A minibinder for a Streptomyces SMI1/KNR4 family protein

The binder covers a largely aromatic surface on an SMI1/KNR4 family protein from Streptomyces. A loop presents a tryptophan, and neighboring helices supply phenylalanines, another tryptophan and several acidic side chains. The binder, 92 residues long, meets this surface with its second and third helices. Every structure and binding effect described here is computed, not measured.

Target sequence: MSEPTVPDPAWWQADPDRWELLAFDGRYDAEGLPYDAGWKDREEVLDLLLADPGPCSADFARFLLRQEILGHGHAWGYSDRIGMAALLVAEQRRIEDVWLLWDAKSRSFDTFCGLPDAFLVVNGVERTLEYIRGSDDSGRDWCLEFLDGMASVTDEAVAEKLVRIREYYGELRELRSDEPA

Starting binder sequence: MAEDARELEELLKKYVGEKLSDREYTKEFVLNQIEQDVERLIAVPTKANLRIFVGKQRRIGEFIFDNSPGMTEEERQEVRNAIERFRKKFLG

The predicted pose of the binder on its target:
Amino acid sequence: MSEPTVPDPAWWQADPDRWELLAFDGRYDAEGLPYDAGWKDREEVLDLLLADPGPCSADFARFLLRQEILGHGHAWGYSDRIGMAALLVAEQRRIEDVWLLWDAKSRSFDTFCGLPDAFLVVNGVERTLEYIRGSDDSGRDWCLEFLDGMASVTDEAVAEKLVRIREYYGELRELRSDEPA
Amino acid sequence: MAEDARELEELLKKYVGEKLSDREYTKEFVLNQIEQDVERLIAVPTKANLRIFVGKQRRIGEFIFDNSPGMTEEERQEVRNAIERFRKKFLG
Repeated sequence: MSEPTVPDPAWWQADPDRWELLAFDGRYDAEGLPYDAGWKDREEVLDLLLADPGPCSADFARFLLRQEILGHGHAWGYSDRIGMAALLVAEQRRIEDVWLLWDAKSRSFDTFCGLPDAFLVVNGVERTLEYIRGSDDSGRDWCLEFLDGMASVTDEAVAEKLVRIREYYGELRELRSDEPA
Repeated sequence: MAEDARELEELLKKYVGEKLSDREYTKEFVLNQIEQDVERLIAVPTKANLRIFVGKQRRIGEFIFDNSPGMTEEERQEVRNAIERFRKKFLG
């Protein structure tokens, strides 16, 4: 187990003024690629949060996800960091977070393909579809178009997929701990 | 290079428009992504961005293929060939 180079999650969650140290700063490097000075620290914080079975602040989880959304709007790829943050948000089980999770899913072509669709329906497949149908959010129609194929997916299947996704992120964390640089 | 990138853009947009017709919101999203990729490449035409651009167009092509059951193998190969011609011309 490698030593963390960032403060423990409790330190971050105690004072939201500290969160700006983890923010995506929106700059471009000399080659015109998105520059995100905080991505490595955010990844380590996400690793610590996912390793810790204790409660995670909903506001902190949402903050971390918003930073990954911003970064992926500028990036030419998919990083598992956005999935890790989305899992923390999804685990809060607040149905209104479907719109933040949809923002993550639909932010770029790469997140559209890479972010697990199970995160959108953690509060129950039918319950979520009913919630979205009753909403006037600007993403409503596209989100319903996307979720058309999930009407027959059971809540048990969704729960099983979330377990496997969390295990996958744990495996990635182990791989990072085994690499010297 | 800009003219070549816009030519590839028009080919991909053609297949998005013709073959994803039952997926209107997804179609609009993919069309915007294609346009954004070309605009970004033209604005900052570094070799690094060119490599990323080609990879992105390959992934967009495969997404179109996977979501367009009416697309023939000949049409799929036309897209693959267009992307490969672009890659060979500017990346060797």

At the outset, the binder's Tyr25 and Thr26 meet the target's Trp142 and Glu145, its Phe29 and Phe63 lie against target Phe109 and Phe112, and its Asp37, Arg40, Ile52, Phe53 and Lys56 surround target Trp76. Each design is made from and compared with the working design, the best so far, initially this starting sequence.

The design with Glu24Tyr and Thr26Asp is predicted to bind worse. Tyr24 reaches the target's Phe112 and Phe146, but Asp26 loses the threonine's hydrogen bonds to target Trp142 and Glu145, and the binder shifts. A carboxylate may be unwelcome so near Glu145.

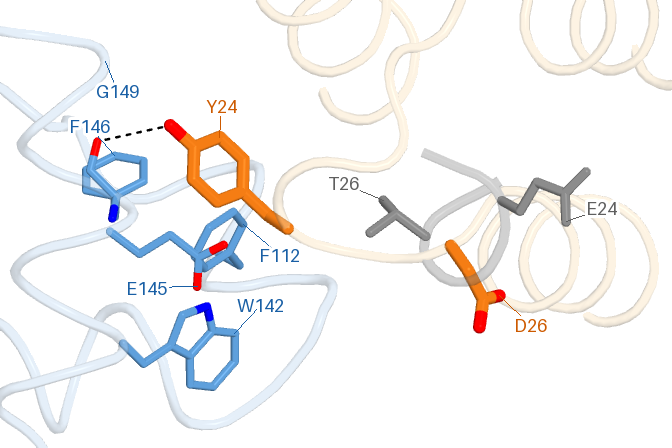
Glu24Tyr and Thr26Asp near target Phe112, Trp142, Glu145 and Phe146, with the old binder overlaid on the new pose, old side chains gray, new ones orange and target residues blue. Only one of the repeated predictions is pictured each time, with dashes for its possible hydrogen bonds; the text counts only contacts that most of the models share.

Asp22Asn, Glu24Phe, Phe29Tyr and Phe63Trp together are disfavored by the calculation. The binder shifts, and Phe24 finds aromatic partners. However, where Phe29 touched the target's Ser106, Ser108, Phe109, Phe112 and Trp142, Tyr29 keeps only Phe109, and Trp63 loses Phe112. The larger side chains may fit this patch poorly.

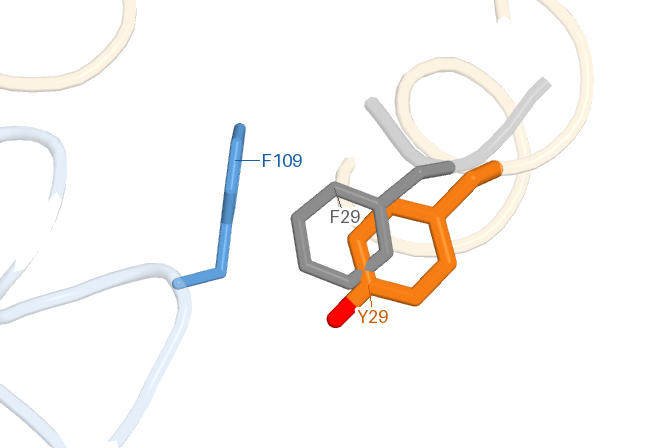
Phe29Tyr beside target Phe109, with the old binder overlaid on the new pose.

Thr26Arg with Val44Ser is expected to hurt greatly. Arg26 forms a salt bridge with target Glu145 but gives up the threonine's hydrogen bonds, and binder residues 24 and 25 lose their backbone bonds to that glutamate. Position 44 has no lasting contact either way. Charge pairing seems a poor substitute for this network.

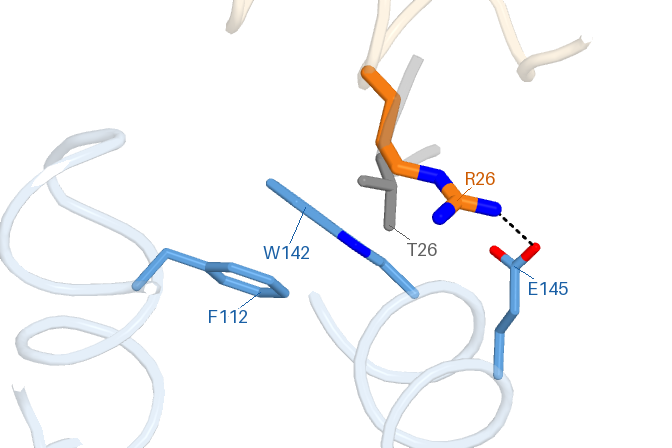
Thr26Arg with target Phe112, Trp142 and Glu145.

The design with Arg23Met and Val44Asn is predicted to bind better. Both swaps lie in binder loops. Met23 only grazes target Glu145, as the arginine did, while Asn44 comes just within reach of target Glu31 and Gly32. Such faint contacts do not explain the gain. Both swaps enter the working design.

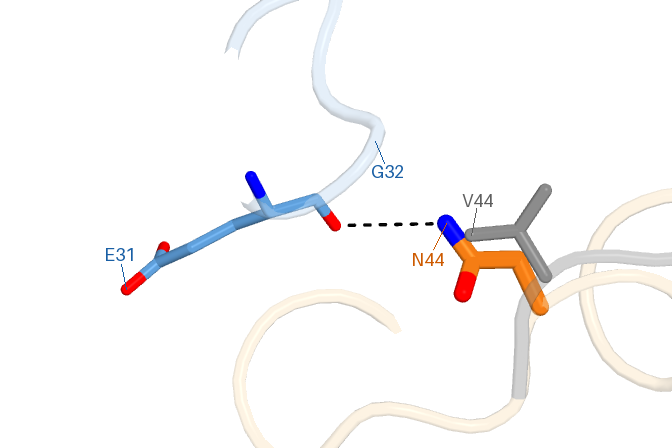
Val44Asn near target Glu31 and Gly32.

Phe29Tyr with Arg40Ala is strongly disfavored by the calculation. Tyr29 hydrogen-bonds to the target backbone at Ser108 and Phe109, while binder Gln33 loses its own bond to Phe109. Ala40 gives up the arginine's contact with target Trp76 and its bond to the His74 backbone. Either swap could be responsible.

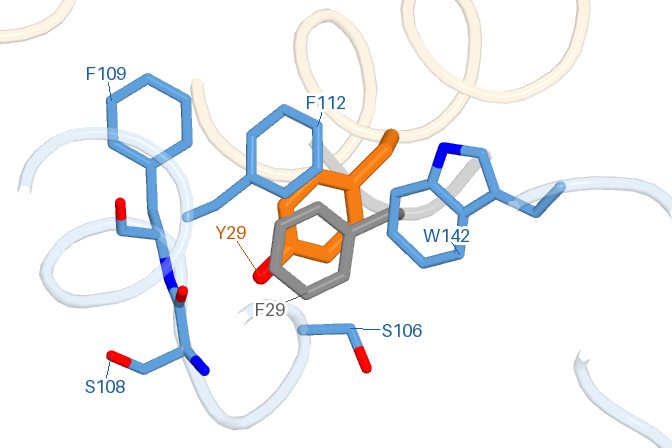
Phe29Tyr among target Ser106, Ser108, Phe109, Phe112 and Trp142.

Combining Tyr25Gly, Phe29Ile, Phe53Ile and Lys56Arg is expected to give a much weaker binder. Both isoleucines keep their predecessors' partners, and Arg56 forms a salt bridge with target Asp110. Gly25 retains only a backbone bond to target Glu145, losing Asp141 and Trp142. Removing the tyrosine ring, and putting flexible glycine in a helix, are plausible costs.

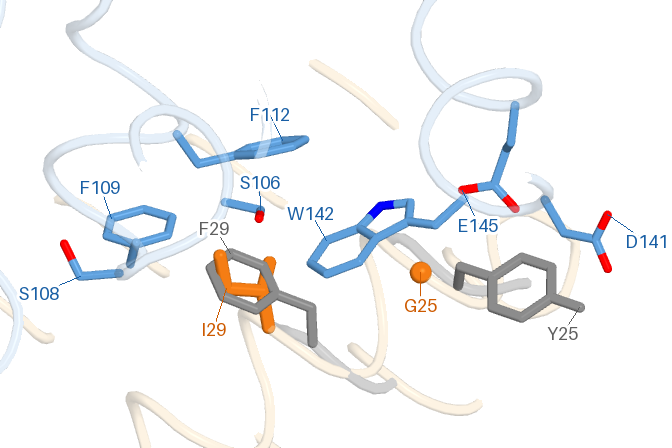
Phe29Ile and Tyr25Gly with target Phe109, Phe112, Asp141, Trp142 and Glu145.

With Phe29Thr and Ile60Val, binding is predicted to be far worse. Val60 still touches target Phe109, but Thr29 reaches only target Trp142. A small polar side chain probably leaves bare much of the surface that the phenyl ring covered.

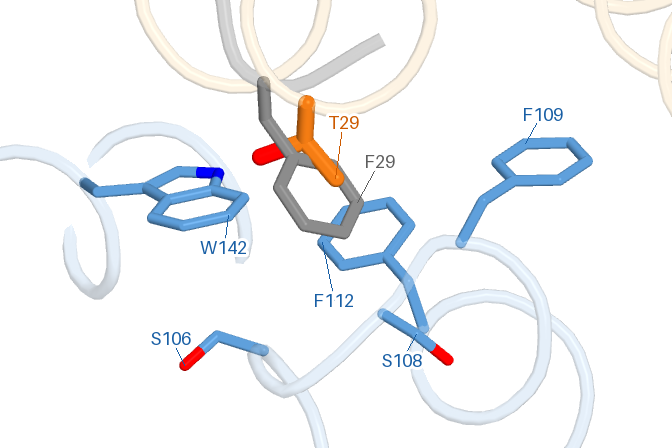
Phe29Thr with target Ser106, Ser108, Phe109, Phe112 and Trp142.

Lys56Glu with Phe63Tyr is favored by the calculation. In the third helix, Tyr63 keeps the target's Phe109 and Phe112, while residue 56 moves from Phe109 to Trp76. Binder Asp37 gains contact and a hydrogen bond with that tryptophan, which may outweigh placing Glu56 near the like charge of target Asp110. This becomes the working design.

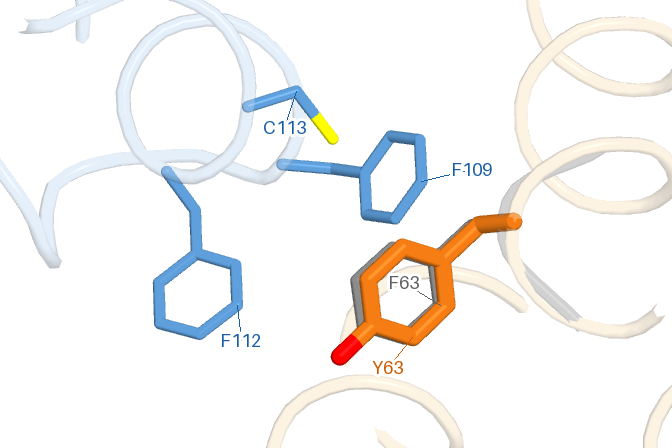
Phe63Tyr beside target Phe109, Phe112 and Cys113.

A design carrying Glu24Lys, Tyr25Leu, Glu56Lys and Tyr63Phe is expected to be a much weaker binder. Lys24 preserves the backbone bond to target Glu145, but Leu25 cannot make the tyrosine's hydrogen bond to target Asp141 and no longer rests against Glu145. Binder Asp37 also loses its bond to target Trp76. No single swap can be blamed.

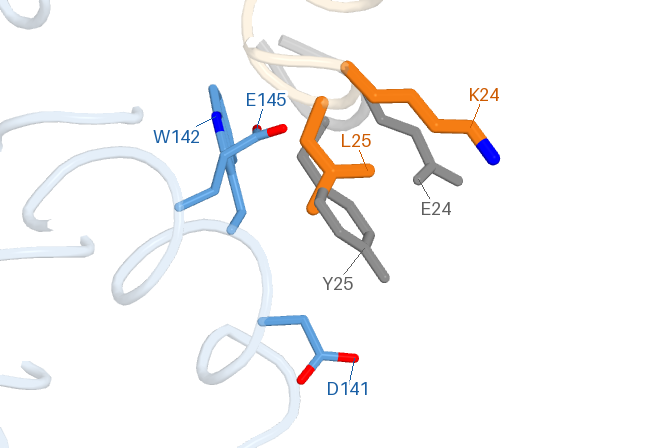
Tyr25Leu and Glu24Lys with target Asp141, Trp142 and Glu145.

Gln33Arg, Arg40Ile, Arg59Gln and Tyr63His together are heavily disfavored by the calculation. The binder cannot be placed reliably, so its new contacts are unknown. The replaced residues had supplied hydrogen bonds to the target backbone at Phe109 and Gly73, a salt bridge to Asp110 and aromatic contact with Phe109 and Phe112.

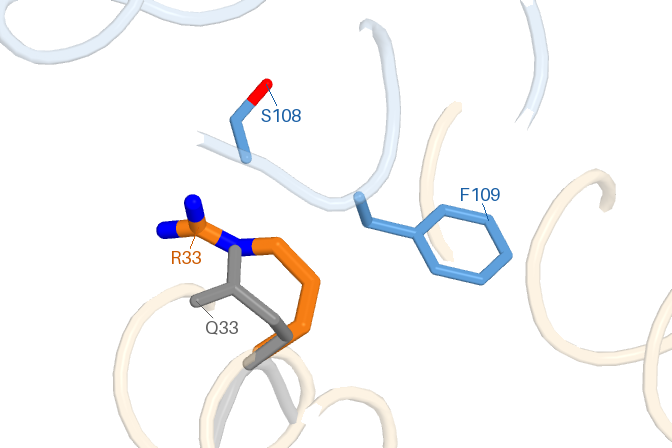
Gln33Arg near target Ser108 and Phe109, with the variant overlaid on the earlier design's pose.

Met23Glu, Tyr25Ile, Phe29Leu and Glu56Asp are jointly expected to hurt badly. Leu29 keeps the same partners, but Ile25 loses target Asp141, and binder residues 24 and 26 lose their backbone bonds to target Glu145. The shorter Asp56 leaves target Trp76 yet stays near Asp110, presumably keeping the repulsion without the compensating contact.

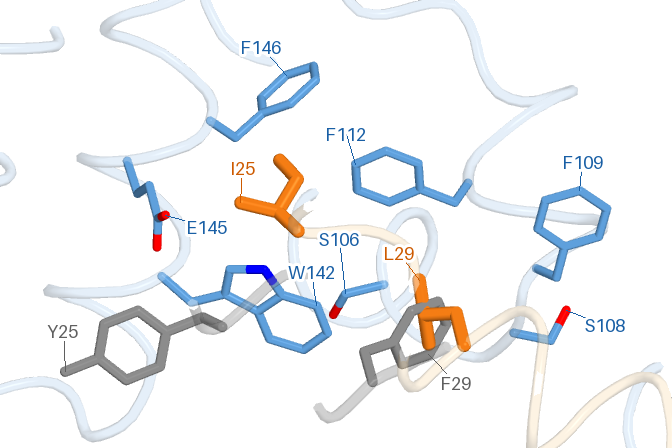
Phe29Leu and Tyr25Ile with target Phe109, Phe112, Trp142, Glu145 and Phe146.

The design with Asp22Ser and Tyr25Leu is predicted to bind far worse. Loop position 22 has no stable contact before or after. Leu25 keeps the tyrosine's neighbors but lacks its hydrogen bond to target Asp141, and binder Asp37 leaves target Trp76. Hydrophobic bulk alone appears insufficient at position 25.

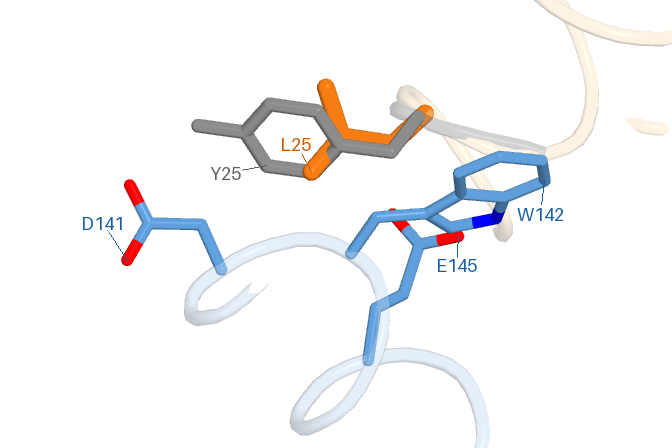
Tyr25Leu with target Asp141, Trp142 and Glu145.

Pairing Asp22Ser with Glu24Lys is strongly disfavored by the calculation. The binder shifts, with Lys24 lying against target Trp142 in place of the backbone bond to Glu145, and binder Tyr25 losing target Asp141. Asp22 might support the start of the second helix without touching the target, though its effect is not isolated.

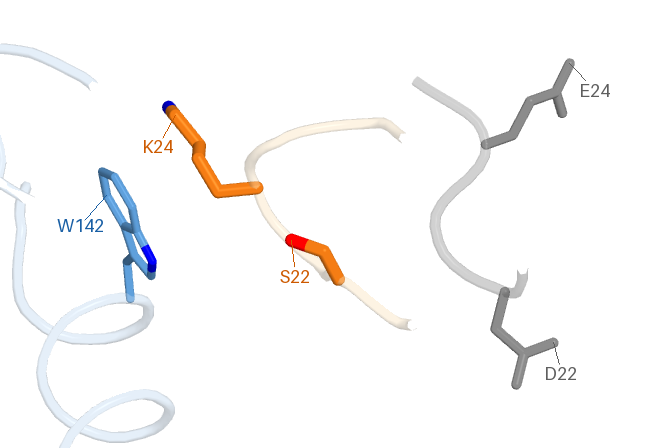
Glu24Lys and Asp22Ser with target Trp142, the old binder overlaid on the new pose.

Tyr25Leu with Tyr63Phe is expected to make a much weaker binder. Phe63 keeps its aromatic partners and adds target Cys113, but Leu25 again lacks the bond to target Asp141. The pose shifts, and binder Asp37 and Asn49 lose target Trp76. Leucine's poor showing in several combinations suggests that the tyrosine matters.

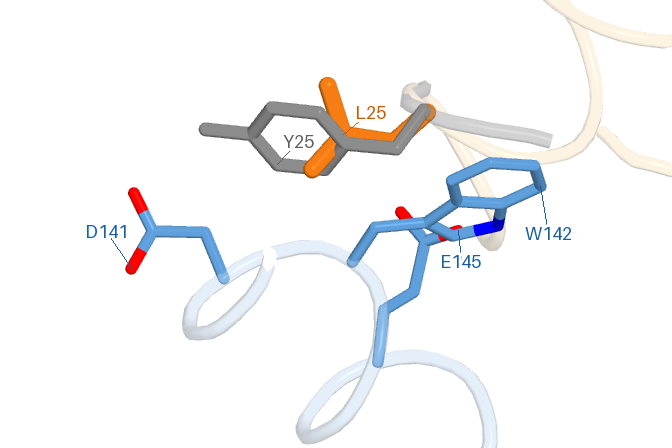
Tyr25Leu beside target Asp141, Trp142 and Glu145.

With Leu41Val and Tyr63Phe, the design is predicted to bind worse. Val41 loses a glancing contact with target Trp76, while Phe63 keeps the tyrosine's partners. Binder Gln33 and Arg40 lose hydrogen bonds to the target backbone, so the cost may be indirect.

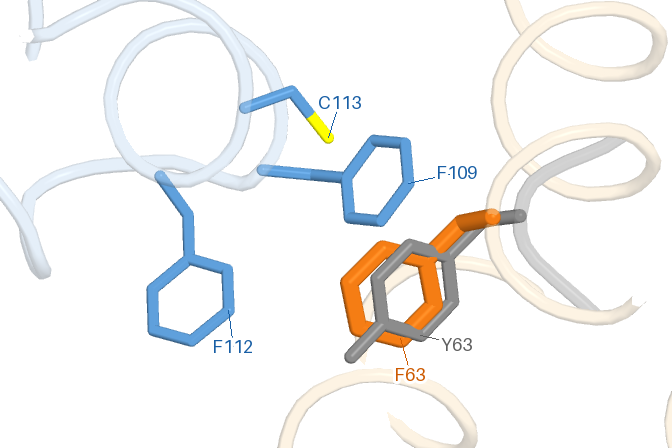
Tyr63Phe with target Phe109, Phe112 and Cys113.

Glu24Lys, Ile52Gly, Glu56Lys and Tyr63Phe together are expected to help. Lys24 keeps the backbone bond to target Glu145, Lys56 stays on target Trp76 without a like charge beside Asp110, and Phe63 adds target Cys113. Gly52 scarcely reaches Trp76, while binder Arg40 now meets target Tyr28 and trades its backbone partner Gly73 for Gly32 and His74. Removing the isoleucine may let these loops settle closer. The earlier design sharing the other three swaps had Leu25 and Ile52, so keeping Tyr25, introducing Gly52 or both account for the difference. All four swaps enter the working design.

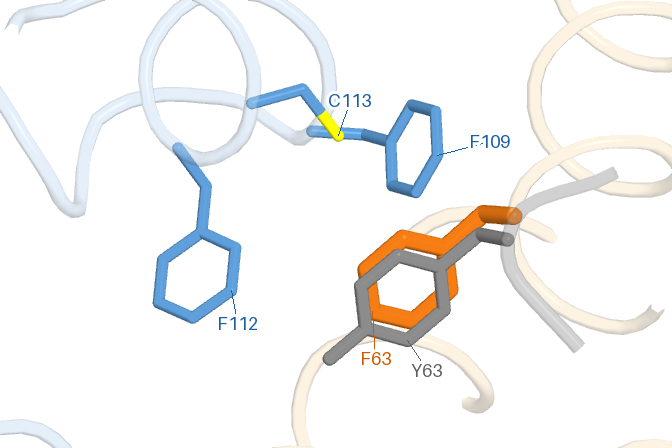
Tyr63Phe beside target Phe109, Phe112 and Cys113.

The design with Met23Phe and Asp37Trp is predicted to bind far worse. Phe23 remains at the fringe of target Glu145, while Trp37 touches both Trp76 and Phe109 of the target. Binder Lys56 gains a salt bridge to target Asp110, but Arg40 loses target Tyr28 and Asn49 loses target Gly32. The bulky indole may disturb the fit, although the contacts do not clearly explain so large a penalty.

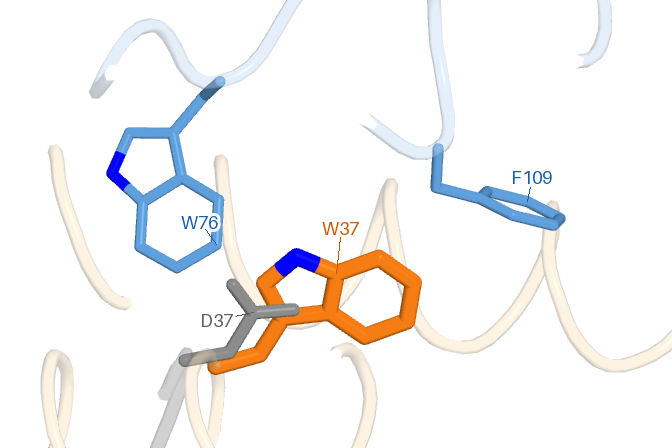
Asp37Trp with target Trp76 and Phe109.

The best design overall is therefore the one made with Glu24Lys, Ile52Gly, Glu56Lys and Tyr63Phe. Positions 56 and 63 are back to their original residues, so it differs from the start by Arg23Met, Glu24Lys, Val44Asn and Ile52Gly. It is predicted to bind far better than the start, with a confidently modelled interface.

Final binder sequence: MAEDARELEELLKKYVGEKLSDMKYTKEFVLNQIEQDVERLIANPTKANLRGFVGKQRRIGEFIFDNSPGMTEEERQEVRNAIERFRKKFLG

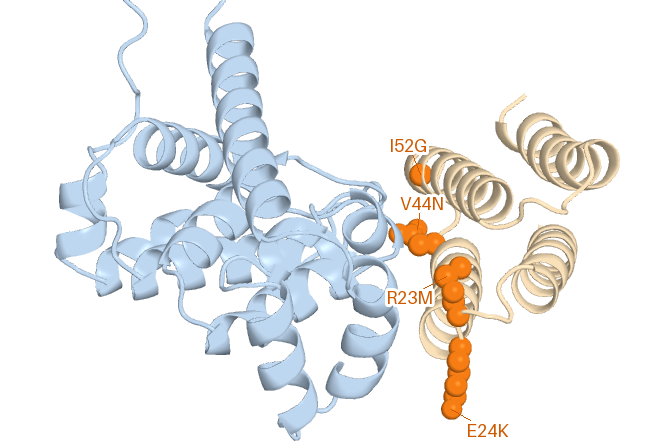
The final complex, with the target pale blue, the binder pale orange and side chains that differ from the start as orange spheres.

The predictions favor a binder that holds the target's Asp141, Trp142 and Glu145 with tyrosine at 25, threonine at 26 and backbone hydrogen bonds from positions 24 to 26. Over target Phe109 and Phe112, they favor phenylalanine at 29 and phenylalanine or tyrosine at 63, supported by binder Ile60, by Gln33 bonding to the target backbone and by Arg59 pairing with target Asp110. Around target Trp76, the favored design uses Asp37, Asn49, Phe53 and Lys56, has glycine at 52, and extends Arg40 to the nearby loops. Position 56 accepts either charge in the right company.

The calculation disfavors every design that replaces binder Tyr25, Thr26, Phe29 or Arg40, and the one with tryptophan at 37, although each of these carries other swaps too. The predicted pattern argues against trading a fitted ring or an existing hydrogen-bond network for extra bulk or a new salt bridge.